Side-chain preferences of a nanobody directed at a FeoA family protein

The target was a FeoA family protein from Sporomusaceae: MPLVFARIGQKCIIKDFACSCAIRMRMVNMGLVPGCSVEVMNSVNGTLLVKVGQSRIMLENCLAHQIHVH

The starting binder was a nanobody, numbered sequentially along its chain: QVQLQESGGGLVQPGGSLRLSCAASGFTFSDYSISWVRQAPGEGREWVSTISDDGSRRYYADSVEGRFTIARDNVKNTLYLLMDSLKSDDTAVYYCARYSSDYSHRGGYYWGQGTQVTVSS

The two are predicted to dock like this:
């Protein structure tokens, strides 16, 4: 399931990325890897605020669509 | 401009098969993951399947896994959905969808006009 379809407050486990190697590296550098837990905190104009470990990350709509979760 | 045009829908009996196509133009098709999304009457849009930009990764909703196959042809700029073992619950308008950086544009997606799939019992 694309992360953009998760409900606010939903905790998800990253499955994989539906994107090119360059975009995958960008996500890995933000701490988004397969097996990682993410929580959708809020959604504003298609931009997702997600919690990853102790950090909060703003995910652009284009990136959030490419993250697949269990 | 980004254009998506779905086709291949129709009336089919339960257990039947259909192949949907989506012709894409106005963008570099091979740079994007593309999705199928469906909408049954009186319901919201439901994600069905996604294929990665190079086609190496394919994802399915639990309701269609094992029955539907997503594919793409990056030379022809075409997305496909092969639907087997169709059930009445699959009756919907099927859209191909590409994400948009502008959320105000149709909820953050480019959509086609849709193609109707009707599974009659």
């Amino acid at each position: 399931m694309p992360l953009v379809f998760a409900r606010i407050g939903q905790k998800c486990i990253i499955k994989d990325f539906a994107c090119s190697c360059a975009i995958r590296m960008r996500m890995v550098n933000m701490g988004l890897v397969p097996g990682c837990s993410v929580e959708v905190m809020n959604s504003v104009n298609g931009t997702l605020l997600v919690k990853v470990g102790q950090s909060r990350i703003m995910l652009e709509n284009c990136l959030a669509h490419q993250i697949h979760v269990h | 401009q980004v254009q998506l045009q779905e086709s291949g829908g129709g009336l089919v009996q339960p257990g039947g098969s259909l192949r949907l196509s989506c012709a894409a133009s106005g963008f570099t098709f091979s740079d994007y993951s593309i999705s199928w999304v469906r909408q049954a009457p009186g319901e919201g849009r439901e994600w069905v399947s996604t294929i990665s930009d190079d086609g190496s990764r394919r994802y399915y909703a639990d309701s269609v896994e094992g029955r539907f196959t997503i594919a793409r042809d990056n030379v022809k700029n075409t997305l496909y959905l092969l639907m087997d073992s169709l059930k009445s619950d699959d009756t919907a308008v099927y859209y191909c969808a590409r994400y948009s950086s502008d959320y105000s544009h149709r909820g953050g997606y480019y959509w086609g006009q849709g193609t109707q799939v009707t599974v009659s019992s």

All structures and binding outcomes were computed rather than measured, and they may be mistaken.

The first candidate swapped Y to A at position 99, in the binder's CDR3, and kept about the same predicted affinity. The tyrosine had rested against target C62, H65 and Q66 and hydrogen-bonded to Q66, whereas alanine reached only H65. The ring thus appeared dispensable despite its contacts, and the starting design remained the incumbent.

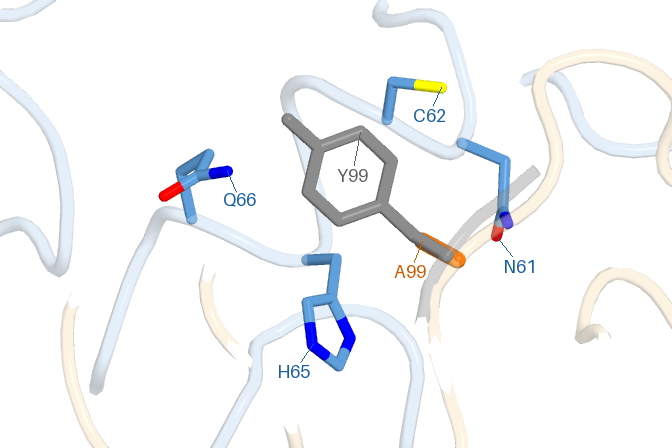
Y to A at position 99, with the old side chain gray, the new one orange, and target N61, C62, H65 and Q66 blue. In every panel, a dashed line is a polar contact in that particular model; the text follows the consensus of the predictions, so the two can differ.

The next candidate combined R to T at position 58, Y to P at position 99 and H to S at position 105, and the modeled complex suggested little change in binding. Proline retained contact with target C62 and H65, while the other two positions never steadily engaged the target. Binder Y109 lost its hydrogen bond to target H65, but binder S33 and S35 bonded there instead, perhaps compensating. The incumbent stayed.

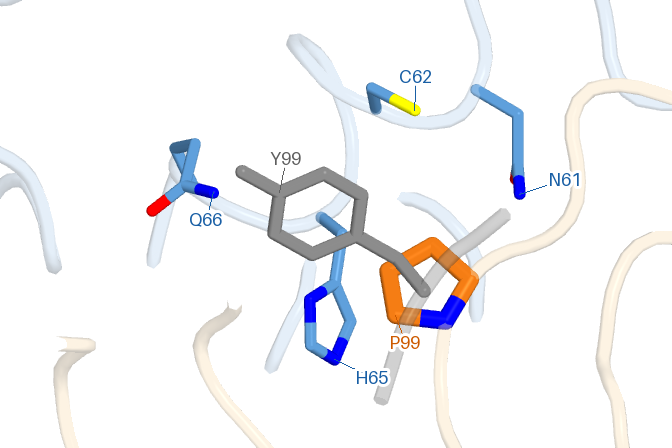
Y to P at position 99, beside target N61, C62, H65 and Q66.

A CDR2 candidate with D to L at position 53 and Y to V at position 59 was predicted to perform worse than the incumbent. Binder D53 and Y59 had hydrogen-bonded to the target backbone at S20 and F17, respectively, and the ring had covered target D16, A18 and H68. Valine may be too short for that surface, but the candidate could not be placed reliably and neither swap could be singled out.

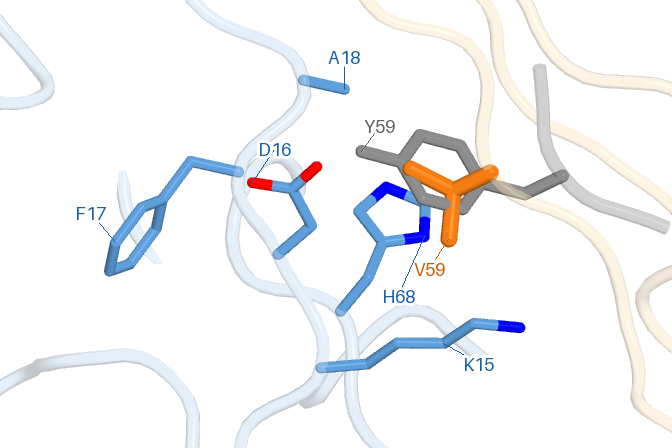
Y to V at position 59, beside target K15, D16, F17, A18 and H68.

With Y to P at position 99 alone, the computed interaction was essentially unaffected, and the incumbent stood. Proline again met target C62 and H65 without reaching Q66, further evidence that the tyrosine's hydrogen bond contributed little.

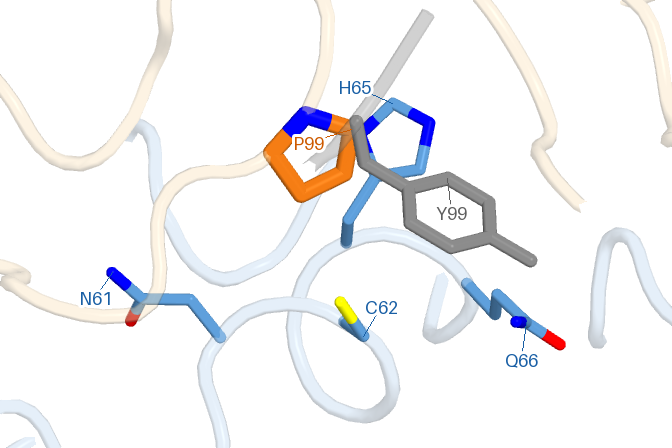
Y to P at position 99, with target N61, C62, H65 and Q66.

Introducing Y to F at position 59 and Y to G at position 103 raised predicted affinity greatly, and this candidate became the incumbent. Lacking a hydroxyl, phenylalanine gave up the hydrogen bond to target F17 but lay against that residue as well as D16, A18 and H68. In CDR3, a ring that had leaned on target N45 and G46 gave way to a glycine that only grazed N45 and N61. A better-seated ring or a less crowded loop could have explained the gain.

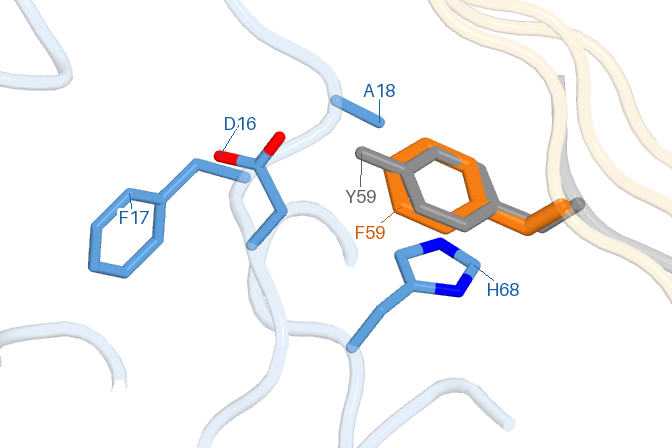
Y to F at position 59, beside target D16, F17, A18 and H68.

For T to Y at position 50, Y to L at position 99 and Y to Q at position 109, modeling suggested far looser binding than the incumbent's. No dependable arrangement of the complex emerged. Binder T50 had touched target H68, and binder Y109 had covered target F5 and H65, so crowding at the former and loss of a ring at the latter were plausible causes.

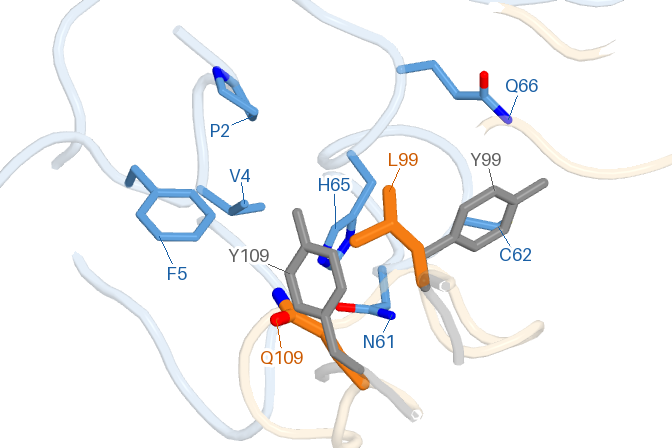
Y to L at position 99 and Y to Q at position 109, laid onto the earlier pose beside target P2, V4, F5, N61, C62, H65 and Q66.

The candidate carrying only Y to T at position 109 was predicted to perform worse than the incumbent. Threonine lost both the contact with target F5 and the hydrogen bond to H65, which it scarcely reached. This patch seemed to need a larger side chain, such as a flat ring that can lie against other rings.

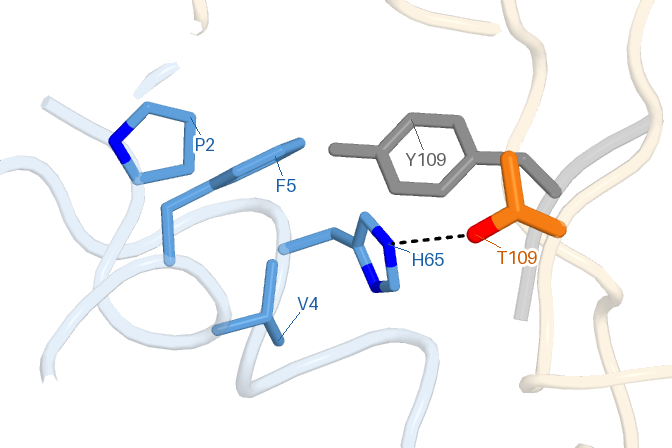
Y to T at position 109, beside target P2, V4, F5 and H65.

With D to A at position 53 and F to Y at position 59, the computed interaction suffered. Alanine lost the aspartate's faint contacts, and the restored tyrosine held target H68 but not D16, F17 or A18. This supported a preference for phenylalanine, although the accompanying swap prevented a firm assignment.

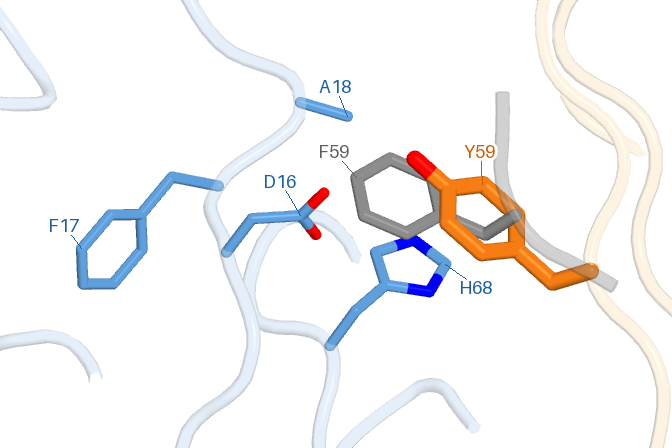
F to Y at position 59, beside target D16, F17, A18 and H68.

Introducing G to L at position 107, in CDR3, raised predicted affinity and produced a new incumbent. Glycine had only brushed target H65, whereas leucine settled against target F5 and hydrogen-bonded to H65 through its own backbone. Covering the phenyl ring with a nonpolar side chain probably contributed to the gain.

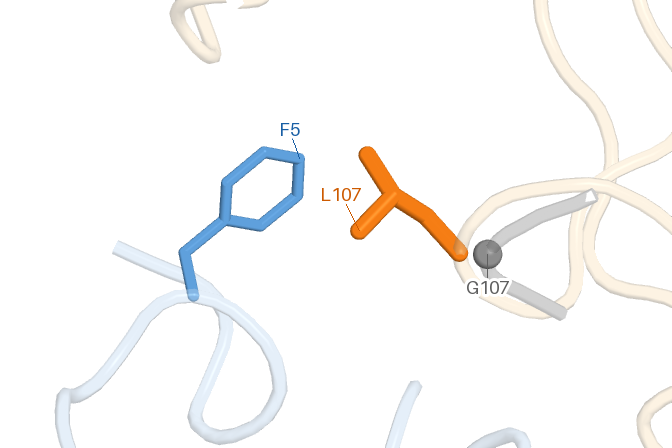
G to L at position 107, beside target F5.

Modeling of Y to R at both positions 99 and 109 suggested much looser binding. The tyrosines had together covered target F5, C62, H65 and Q66, and the candidate had no trustworthy placement. That surface offers no acidic partner for arginine, so burying positive charge there may have been costly.

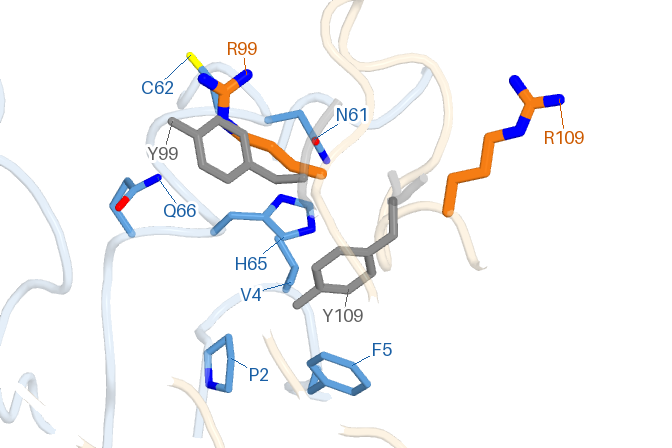
Y to R at positions 99 and 109, beside target P2, V4, F5, N61, C62, H65 and Q66.

A candidate with L to I at position 107 and Y to N at position 109 was predicted to perform far worse than the incumbent. Isoleucine still touched target F5 but lacked the backbone bond to H65, and asparagine made no lasting contact. Binder S100 and G108 also lost their backbone bonds to target N61, suggesting a wider disturbance of CDR3.

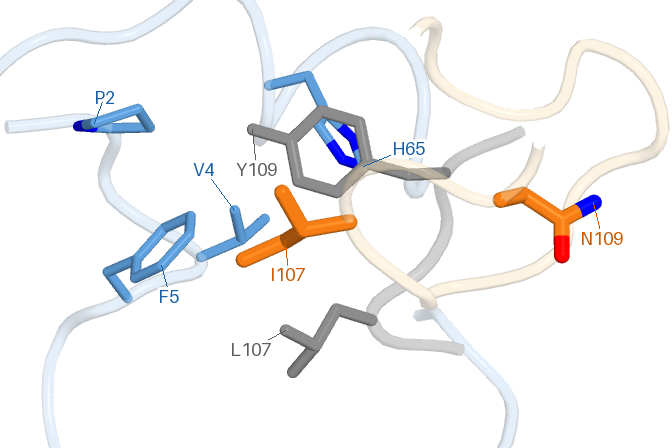
L to I at position 107 and Y to N at position 109, beside target P2, V4, F5 and H65.

After T to R at position 50 and D to Q at position 53, the computed interaction suffered. Arginine hydrogen-bonded to target H68 and the backbone of H65, while glutamine found no stable partner. The binder shifted, however, parting its F59 from target D16 and breaking the backbone bonds from its S100 and L107 to target N61 and H65. The new contacts apparently did not repay those losses.

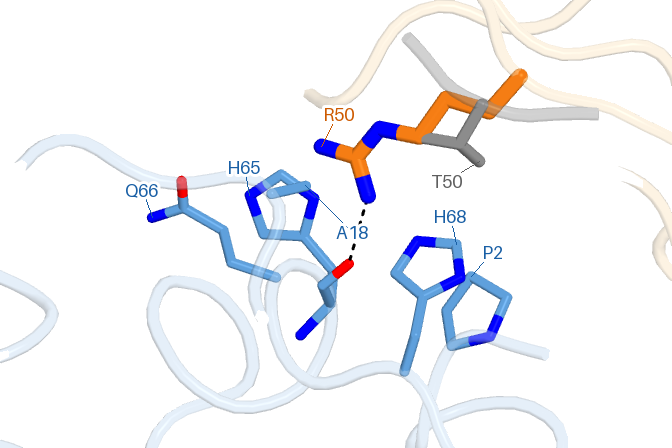
T to R at position 50, beside target P2, A18, H65, Q66 and H68.

Introducing S to R at position 52, S to D at position 101 and S to M at position 104 raised predicted affinity, and all three swaps passed into the incumbent. In CDR2, S52 had touched only target A18. Arginine added a salt bridge to target D16, a hydrogen bond to the F17 backbone and contact with C19, despite approaching the like-charged target R24. Position 101 stayed at the margin and position 104 made no steady contact, so arginine was the likeliest contributor, though it was never tested alone.

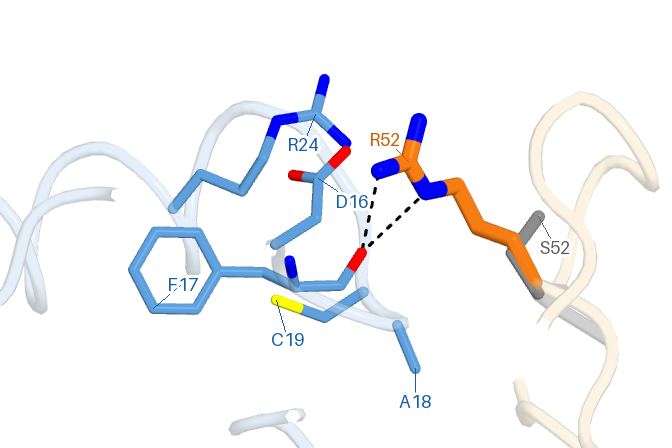
S to R at position 52, beside target D16, F17, A18, C19 and R24.

On this background, the modeled complex suggested that Y to A at position 99 left binding about the same, and the swap was not retained. Alanine again touched only target H65, while binder S33 took over hydrogen bonding to target Q66.

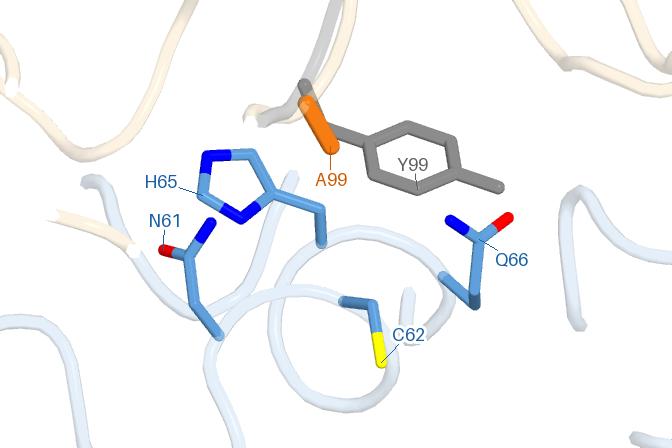
Y to A at position 99, beside target N61, C62, H65 and Q66.

The candidate pairing D to V at position 53 with Y to A at position 99 was predicted to outperform the incumbent, and replaced it. Where aspartate had skimmed target A18 and S20, valine nestled against C19 and S20 and formed a backbone-to-backbone hydrogen bond with A18. Alanine behaved as before. Since it had just proved neutral alone, valine probably supplied the improvement.

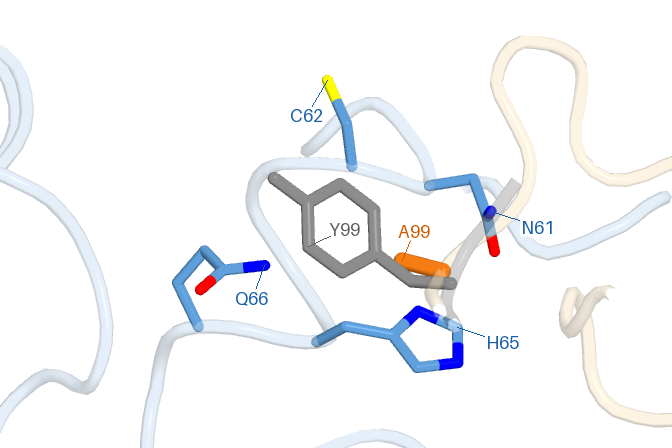
Y to A at position 99, with target N61, C62, H65 and Q66.

With T to Y at position 50 and G to Y at position 108, the computed interaction suffered severely. Binder T50 had sat against target H68, and the backbone of binder G108 had bonded to target N61. Bulky rings may not fit at such close approaches, but without a reliable structure the cause remained unresolved.

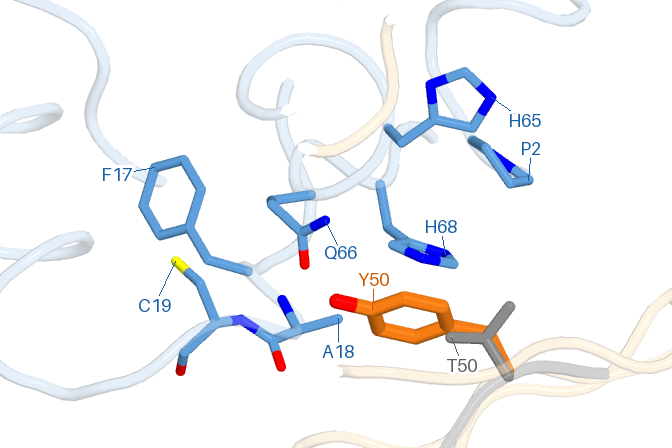
T to Y at position 50, beside target P2, F17, A18, C19, H65, Q66 and H68.

The best design overall, predicted to bind far better than the start, carried R52, V53, F59, A99, D101, G103, M104 and L107: QVQLQESGGGLVQPGGSLRLSCAASGFTFSDYSISWVRQAPGEGREWVSTIRVDGSRRFYADSVEGRFTIARDNVKNTLYLLMDSLKSDDTAVYYCARASDDGMHRLGYYWGQGTQVTVSS

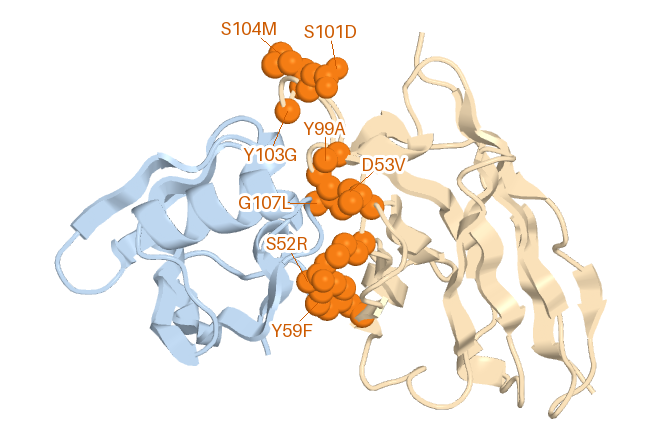
The final complex, with the target pale blue, the binder pale orange and the side chains that differ from the start as orange spheres.

Taken together, the predictions favored a binder that engaged two regions of this target. Along target D16 to S20 and the neighboring H68, they favored a CDR2 with phenylalanine at position 59, a compact nonpolar valine at 53, and arginines at 52 and 57 to pair with target D16. Around target F5 and H65, they favored leucine at binder position 107 and an aromatic ring at 109, alongside framework W47, with the backbones of binder S100 and G108 bonded to target N61.

Binder position 99 tolerated alanine or proline, while G103, D101 and M104 arrived with other swaps and their separate value remained uncertain. The predictions disfavored every candidate that replaced binder Y109 with a smaller polar or a charged residue. With less certainty, because those swaps came in combinations, they also argued against enlarging binder T50 or G108 and against removing the ring at position 59.